# Reading an antibody interface on acyl carrier protein

The starting design is an antibody Fv bound, in the model, to acyl carrier protein from a Gammaproteobacteria bacterium. None of these binders has been made or assayed, so every structure and outcome is computed.

Target: MSQQIEDYIVTHIAERRGIAEGEVDRQADMFENGYIDSLAVFNMILLLEERFGVRLTEQTLVDPSIYTVHGLAATIGRQIAGT

Starting design: VH: DVQLQESGPSLVKPSQTLSLTCSVTGDSITSDTWSWIRKFPGNRLEYMGFVDDAGETGYNPSLKSRISITRDTSKNQYYLDLNSVTTEDTATYYCANPSRDYWGQGTLVTVSA VL: DIVLTQSPATLSVTPGNSVSLSCRASQSVLMFLHWYQQKSHESPRLLIKYKKILESGIPSRFSGSGSGTDFTLSINSVETEDFGMYFCQQDVLWSVTFGGGTKLEIK

A model of the two together, with the target as the first chain:
Amino acid sequence: MSQQIEDYIVTHIAERRGIAEGEVDRQADMFENGYIDSLAVFNMILLLEERFGVRLTEQTLVDPSIYTVHGLAATIGRQIAGT
Amino acid sequence: DVQLQESGPSLVKPSQTLSLTCSVTGDSITSDTWSWIRKFPGNRLEYMGFVDDAGETGYNPSLKSRISITRDTSKNQYYLDLNSVTTEDTATYYCANPSRDYWGQGTLVTVSA
Amino acid sequence: DIVLTQSPATLSVTPGNSVSLSCRASQSVLMFLHWYQQKSHESPRLLIKYKKILESGIPSRFSGSGSGTDFTLSINSVETEDFGMYFCQQDVLWSVTFGGGTKLEIK
Repeated sequence: MSQQIEDYIVTHIAERRGIAEGEVDRQADMFENGYIDSLAVFNMILLLEERFGVRLTEQTLVDPSIYTVHGLAATIGRQIAGT
Repeated sequence: DVQLQESGPSLVKPSQTLSLTCSVTGDSITSDTWSWIRKFPGNRLEYMGFVDDAGETGYNPSLKSRISITRDTSKNQYYLDLNSVTTEDTATYYCANPSRDYWGQGTLVTVSA
Repeated sequence: DIVLTQSPATLSVTPGNSVSLSCRASQSVLMFLHWYQQKSHESPRLLIKYKKILESGIPSRFSGSGSGTDFTLSINSVETEDFGMYFCQQDVLWSVTFGGGTKLEIK
């Protein structure tokens, strides 16, 4: 369920930034809003891959949909359906 | 406001260890990734390595045999140790979080006999 | 190692004219390409992040474009305060490297 994945990402962001989960805009660009940076996103991707049993390819990572919490969760949800 | 300040010796002899401290105020070092970057004479920048929010490190492969980055979360400080220095290690050393545009003022370290 | 090659090494421009600075990567860095300015005796300053996102407080005359291996920093109507060094930087997959830099100087 992409909602479950979305919630996991939000919890991770909120914990790292010291903000409330409700303050995370799931539709906003995560990099532009400072929720995550380049090094942290690859660490989070490894955590998501392990947690949800998926592998994100280069083709997936070039897709601008991963710039938002909602889009990244949807991408992972599609990967789960394909495994 | 986040501020970073480098401290340590300005002169180190060849074969010694260069040790620098970065003091961070205005943010916790456990909430982000913190880096060491140096600028050589001639204005070339070199990324040296980082310590992330979990305390994991990553190093420039050209330095991996000589570099160590550590932190002390109780002091909100992180450190650079560069072993076996030569005159080619003479540079201005910055502590930084480049993605957040946080930079120290830089400290010139000269390696000379 | 991902090598970033910046060209030209030096670019002379009359204030008011526009310029483009090139950064080429030896392999794809996806969108993880950033631009910094460094003036004499100052620390670097972030201009553009993730190839095209303008950092807060940076004038809109700066813009970034490109993808994959070929990236451009553009400065419309260069001002005297813009002279200095410009570096591209990539940080894909925990790899972090800087380009060799372009010096922007008054013509």

H: and L: mark the binder's heavy and light chains, numbered sequentially rather than by an antibody scheme. Unprefixed residues belong to the target.

The light chain covers a largely hydrophobic surface. L:Phe32 and L:Tyr50 meet Phe31, while CDR-L3 lies along the helix carrying Ser38, Leu39, Phe42 and Asn43. The heavy chain touches Leu39 and faces a charged patch of Arg16, Arg17 and Asp37, where H:Asp53 pairs with Arg16.

Each round modifies the best design so far, called the baseline.

## Round 1: H:Asp52→Ser and L:Asp91→Thr

With these replacements, predicted affinity is far lower than the baseline's. H:Asp52 in CDR-H2 only grazes Asn43, whereas L:Asp91 in CDR-L3 packs against Ser38 and hydrogen-bonds to it. The variant has no reliable pose, so neither replacement can be singled out. Both are dropped.

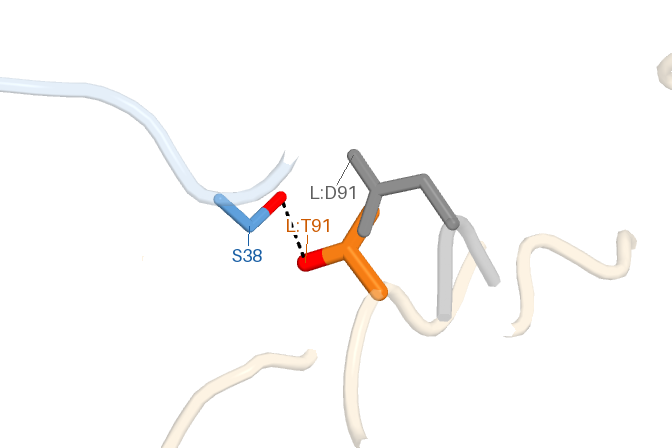
L:Asp91→Thr beside Ser38, with the old side chain gray, the new one orange and target residues blue. These views use one predicted model apiece and draw its polar contacts as dashes; some don't hold up in repeat predictions, and the text doesn't count them.

## Round 2: H:Asp32→Glu

The binder with H:Asp32→Glu is predicted to roughly match the baseline. This CDR-H1 aspartate sits near the like charge of Asp37. The longer glutamate reaches a salt bridge with Arg17 but remains close to Asp37, so attraction and repulsion may offset each other. Aspartate stays.

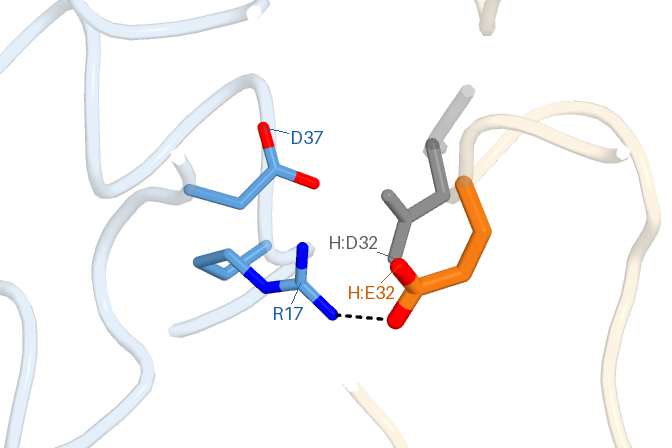
H:Asp32→Glu with Arg17 and Asp37.

## Round 3: H:Asp32→Asn and H:Ser99→Ala

With this pair installed, modelled affinity holds steady. Asparagine removes the negative charge near Asp37 but only brushes Arg17. In CDR-H3, alanine packs against Asp37, which serine hardly reached. These modest changes bring no net gain, and neither is kept.

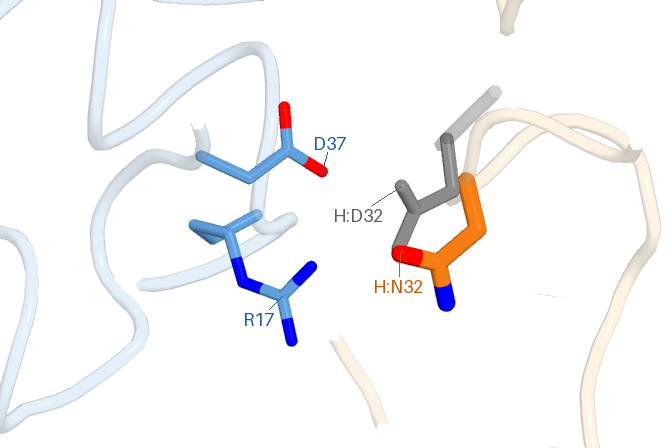
H:Asp32→Asn with Arg17 and Asp37.

## Round 4: L:Phe32→Met

For predicted binding, L:Phe32→Met is harmful. The CDR-L1 ring packs against Phe31, Ser38, Val41 and Phe42, and without it the model finds no dependable pose. Methionine is hydrophobic too, but a flexible chain probably cannot replace a broad, rigid ring here. Phenylalanine stays.

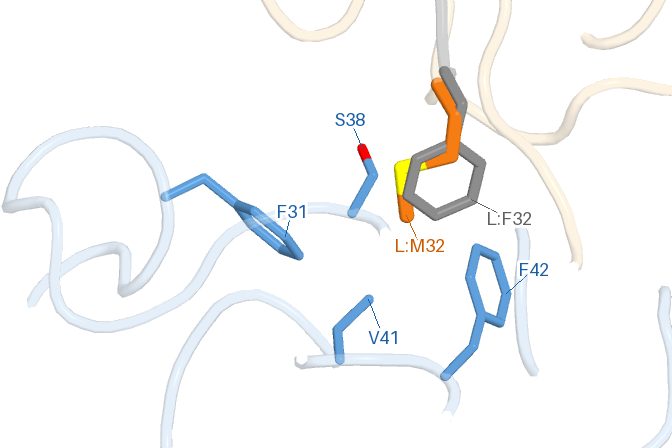
L:Phe32→Met among Phe31, Ser38, Val41 and Phe42.

## Round 5: H:Ser31→Arg

H:Ser31→Arg is predicted to bind more tightly than the baseline. The CDR-H1 serine scarcely touches Arg16 and Arg17, while arginine packs against Arg17 and the adjoining loop residue Gly18.

Arg16 also gains a salt bridge from H:Asp32, a hydrogen bond from H:Thr33 and packing from H:Asp53, although H:Thr33 leaves Leu39. Adding positive charge beside arginines looks unpromising, but the long side chain may help seat its neighbors. This becomes the baseline.

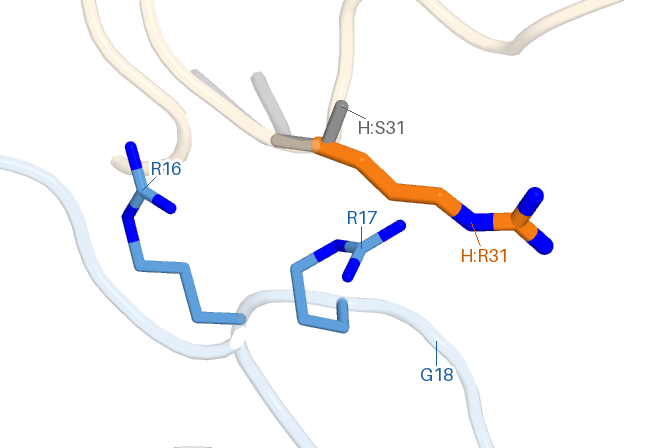
H:Ser31→Arg with Arg16, Arg17 and Gly18.

## Round 6: H:Arg31→Tyr and H:Asp32→Gln

These replacements give a worse binder in the model. Tyrosine packs against Arg16 and Arg17 instead of Arg17 and Gly18. Glutamine makes no lasting contact, giving up the aspartate's salt bridges to both arginines. Hydrogen bonds from H:Thr33 to Arg16 and H:Ser99 to Asp37 also go.

Lost charge pairing is a plausible cause, though the tyrosine may share the blame. The pair is dropped.

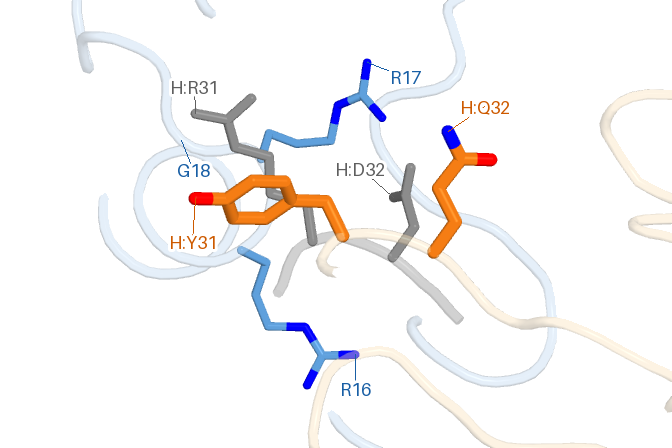
H:Arg31→Tyr and H:Asp32→Gln with Arg16, Arg17 and Gly18.

## Round 7: L:Val92→Phe and L:Leu93→Gln

This variant's computed affinity is higher than the baseline's. Both CDR-L3 positions pack against Phe42 before and after, so the contacts alone do not explain the gain. Phenylalanine may offer that ring more surface, and glutamine may better suit a partly exposed spot. Their contributions cannot be separated, and both carry forward.

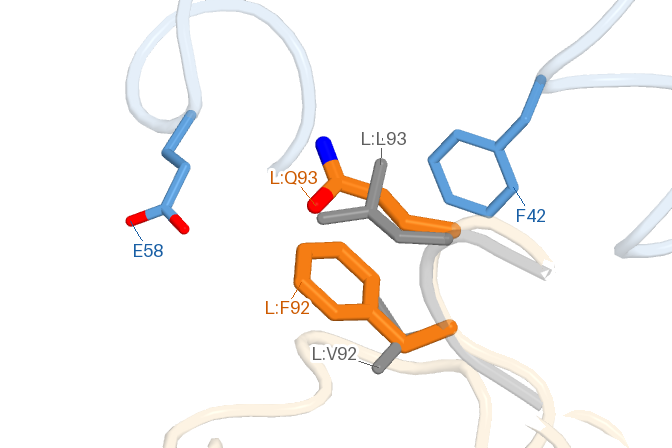
L:Val92→Phe and L:Leu93→Gln with Phe42 and Glu58.

## Round 8: L:Tyr50→Phe and L:Asp91→Glu

The binder with this pair is expected to underperform the baseline. In CDR-L2, phenylalanine keeps Phe31 and packs against Asp37 and Ser38, but lacks the hydroxyl that bonded to the Ser38 backbone. Glutamate preserves the aspartate's contacts with Ser38.

Nearby, L:His34 gains a hydrogen bond to Ser38, and L:Ile53 picks up Phe31 as L:Phe32 loses it. The missing hydroxyl or the longer acid could be responsible. Neither replacement is kept.

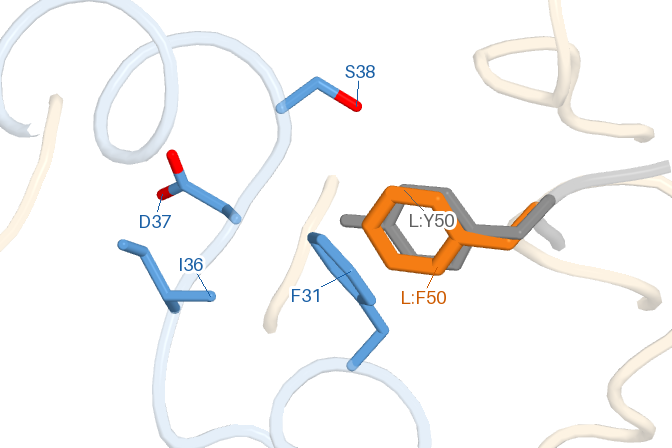
L:Tyr50→Phe with Phe31, Ile36, Asp37 and Ser38.

## Round 9: L:Met31→Arg

With L:Met31→Arg, predicted affinity falls sharply. The CDR-L1 methionine packs against Phe31 and Tyr67. Arginine keeps Tyr67 but trades Phe31 for salt bridges with Asp29 and Glu32.

Elsewhere, L:Trp94 loses its Leu39 packing and Asn43 hydrogen bond, and H:Thr33 replaces H:Ser99 in bonding to Asp37. Exposed salt bridges apparently cannot repay the disturbed packing, so methionine stays.

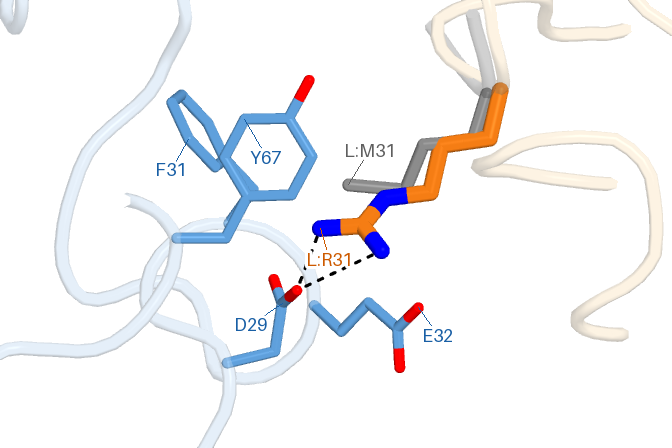
L:Met31→Arg with Asp29, Phe31, Glu32 and Tyr67, the old binder superimposed on the new pose.

## Round 10: L:Asp91→Ile

For modelled binding, L:Asp91→Ile is very damaging. Isoleucine packs against Ser38 and Leu39 but cannot make the aspartate's hydrogen bond to Ser38. L:Trp94 loses Leu39, while H:Asp52 gains a bond to Asn43.

Isoleucine branches close to the backbone, like the threonine in round 1, and may crowd this spot. It is discarded.

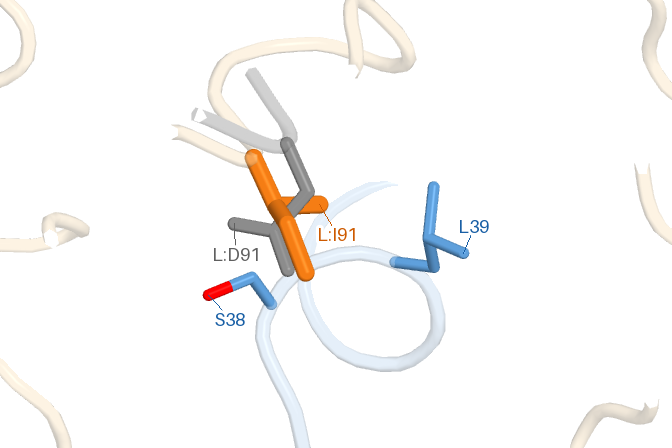
L:Asp91→Ile with Ser38 and Leu39.

## Round 11: L:Lys49→Val and L:Phe92→Tyr

This pair is predicted to bind much more loosely than the baseline. The framework lysine only skims Phe31 and Glu32, and valine has no stable contact. Tyrosine keeps the packing on Phe42 and adds a hydrogen bond to Glu58. Nothing in those contacts accounts for so large a loss, and both are dropped.

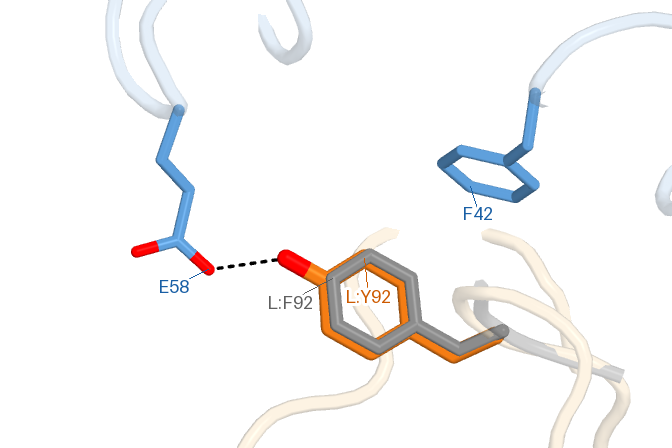
L:Phe92→Tyr with Phe42 and Glu58.

## Round 12: L:Leu30→Lys and L:His34→Gln

These CDR-L1 replacements give a far worse predicted binder. Leucine packs against Leu61 and Val62, while histidine just reaches Ser38. The variant settles into no convincing pose. Lysine seems a poor partner for that nonpolar patch, but losing the histidine could matter too. The baseline stands.

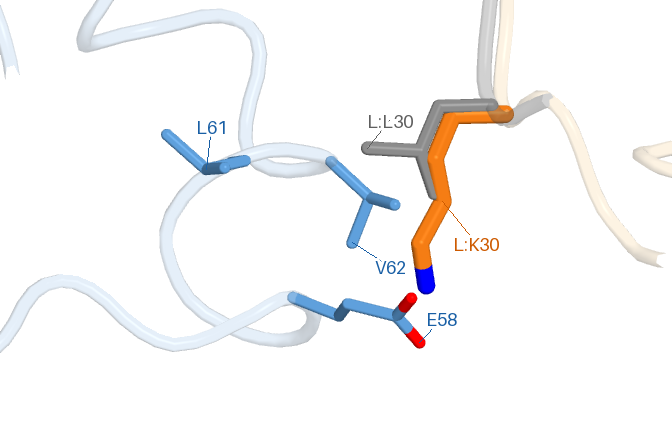
L:Leu30→Lys with Glu58, Leu61 and Val62, the variant superimposed on the earlier design's pose.

## Round 13: H:Asp52→Leu and L:Lys49→Gln

For this variant, predicted affinity is higher. Where aspartate merely grazed Asn43, leucine packs against Leu39, Ala40 and Asn43. Glutamine loses the lysine's faint contacts with Phe31 and Glu32.

H:Glu56 now bonds to Asn43, L:Asp91 reaches Leu39, and H:Thr33 takes over the Asp37 bond from H:Ser99. L:Phe32 loses Val41, and L:Trp94 loses Phe42. Covering the hydrophobic helix face is a likely explanation, although leucine is not tried alone. Both replacements join the baseline.

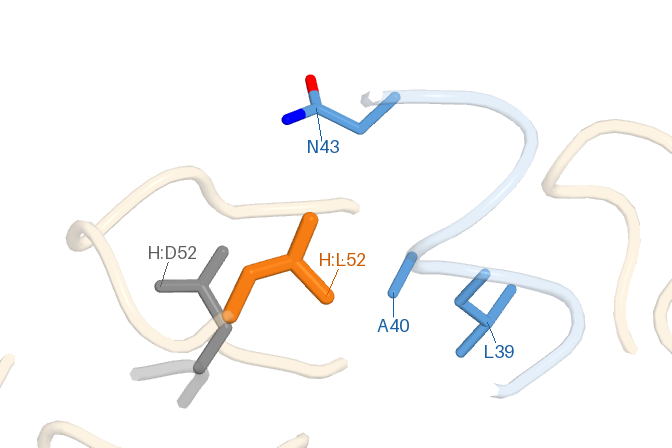
H:Asp52→Leu with Leu39, Ala40 and Asn43.

## Round 14: H:Arg31→Asn and H:Arg100→Ala

The binder with these replacements is computed to trail the baseline. H:Arg31 now packs against Arg16 and Gly18, and asparagine keeps only Arg16. In CDR-H3, alanine removes the like charge near Arg17 but also a hydrogen bond to the Gly34 backbone. The arginines' reach may be worth more than their charge costs, and both stay.

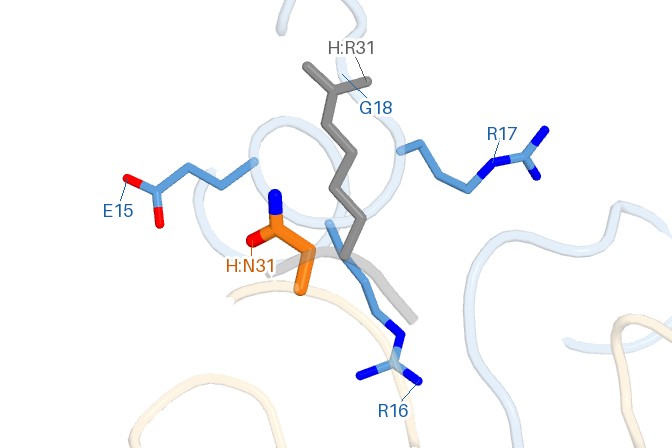
H:Arg31→Asn with Glu15, Arg16, Arg17 and Gly18.

## Round 15: L:His34→Asp and L:Ile53→Tyr

When this pair goes in, expected affinity falls. Neither histidine nor aspartate at L:34 holds a contact with the target. In CDR-L2, tyrosine loses the isoleucine's packing on Glu32, and L:Tyr50 loses its bond to the Ser38 backbone. Either replacement might unsettle that loop, and neither is kept.

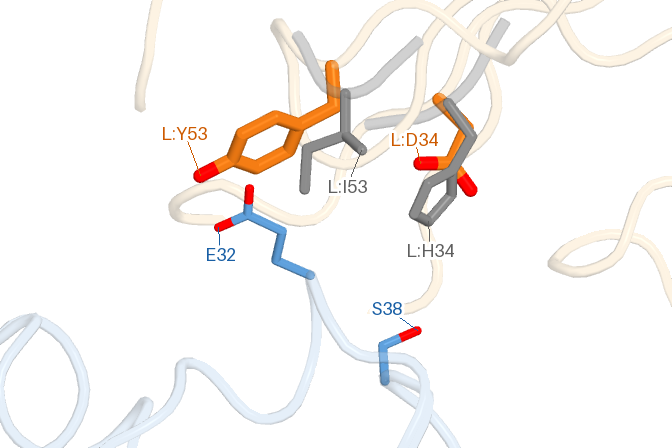
L:Ile53→Tyr and L:His34→Asp with Glu32 and Ser38.

## Round 16: L:Trp94→Met

L:Trp94→Met is detrimental to predicted binding. The CDR-L3 tryptophan packs against Leu39 and Asn43 and hydrogen-bonds to the Leu39 backbone. Methionine touches Phe42, Asn43 and Leu46 but leaves Leu39. The indole's combination of a flat surface and an NH donor is probably what it lacks. Tryptophan stays.

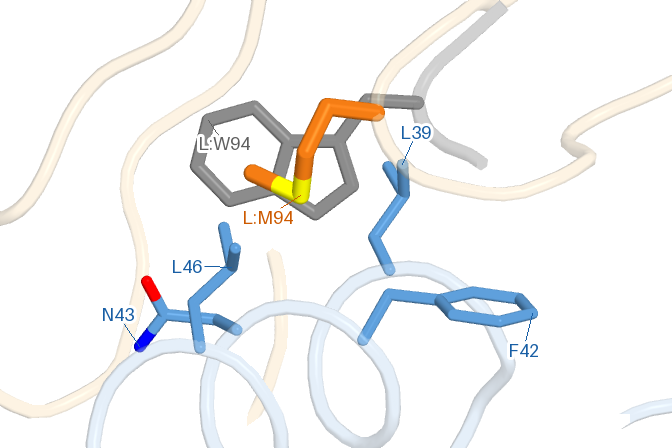
L:Trp94→Met with Leu39, Phe42, Asn43 and Leu46.

## Round 17: H:Thr33→Asp

H:Thr33→Asp is modelled as a looser binder than the baseline. The CDR-H1 threonine hydrogen-bonds to both Arg16 and Asp37. Aspartate forms a salt bridge with Arg16 and touches Leu39, but puts negative charge beside Asp37.

H:Ser99 and L:Trp94 regain contacts, while H:Leu52 loses Ala40, L:Asp91 loses Leu39 and L:Tyr50 loses its Ser38 backbone bond. A neutral hydroxyl seems better suited between opposite charges, so threonine stays.

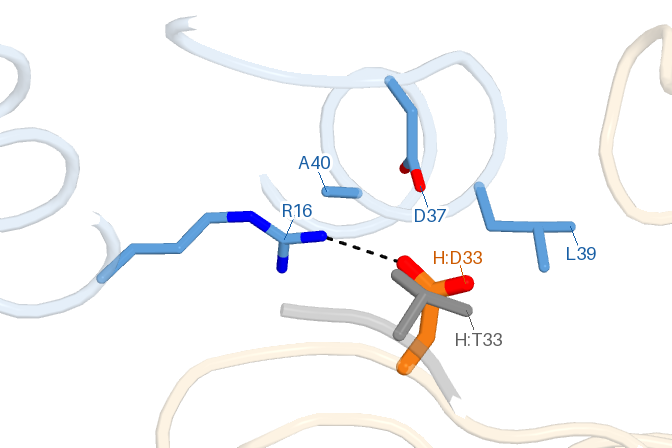
H:Thr33→Asp with Arg16, Asp37, Leu39 and Ala40.

## Round 18: L:Asp91→Ala

L:Asp91→Ala brings essentially no change in predicted binding. Alanine gives up the Ser38 hydrogen bond and only brushes Ser38, Leu39 and Phe42. Meanwhile L:His34 bonds to Ser38, L:Phe32 regains Val41 and H:Arg31 regains Arg17.

The aspartate's bond therefore looks replaceable, suggesting that isoleucine's problem in round 10 is its bulk or shape. The baseline keeps aspartate.

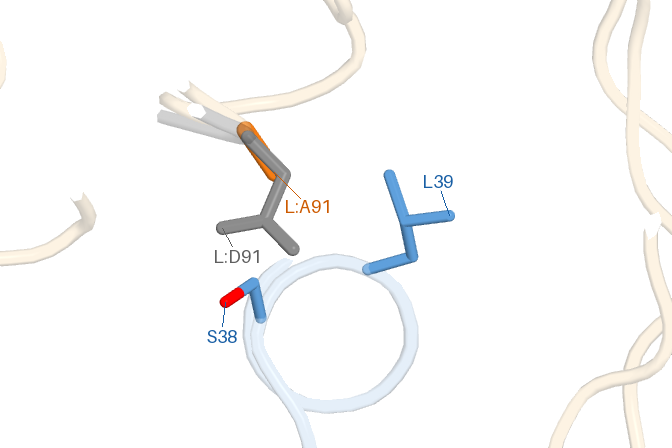
L:Asp91→Ala with Ser38 and Leu39.

## The final design

The best design is the one from round 13, carrying H:Ser31→Arg, H:Asp52→Leu, L:Lys49→Gln, L:Val92→Phe and L:Leu93→Gln. It is predicted to bind far better than the start, with a confidently modelled interface.

Final design: VH: DVQLQESGPSLVKPSQTLSLTCSVTGDSITRDTWSWIRKFPGNRLEYMGFVLDAGETGYNPSLKSRISITRDTSKNQYYLDLNSVTTEDTATYYCANPSRDYWGQGTLVTVSA VL: DIVLTQSPATLSVTPGNSVSLSCRASQSVLMFLHWYQQKSHESPRLLIQYKKILESGIPSRFSGSGSGTDFTLSINSVETEDFGMYFCQQDFQWSVTFGGGTKLEIK

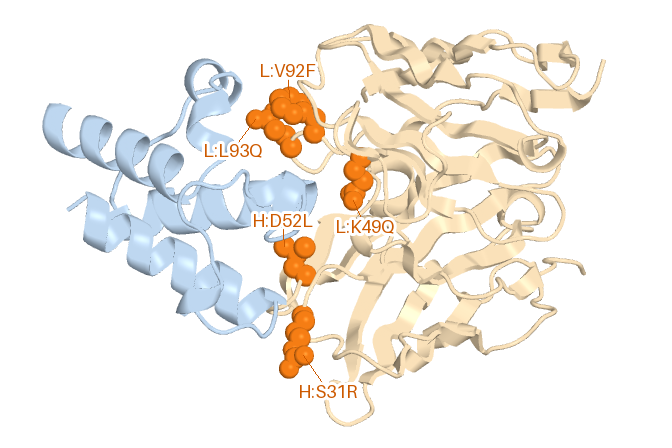
The whole final complex, with the target pale blue, the binder pale orange and side chains that differ from the start as orange spheres.

## What this target wants

The predictions favor hydrophobic cover over Phe31 and the helix from Ser38 to Asn43. Single replacements support phenylalanine at L:32, methionine at L:31 and tryptophan at L:94. Paired replacements, which are weaker evidence, support leucine at H:52 and L:30, phenylalanine at L:92 with glutamine at L:93, and tyrosine at L:50. Beside Ser38, L:91 does best with a small side chain such as aspartate or alanine.

At the charged patch, the models favor a long arginine at H:31 and a neutral threonine at H:33, with H:Asp32 and H:Asp53 pairing with the target's arginines.

They disfavor swapping the aromatics at L:32 or L:94 for methionine, crowding L:91, putting an acid at H:33 beside Asp37, and trading packing on Phe31 for surface salt bridges.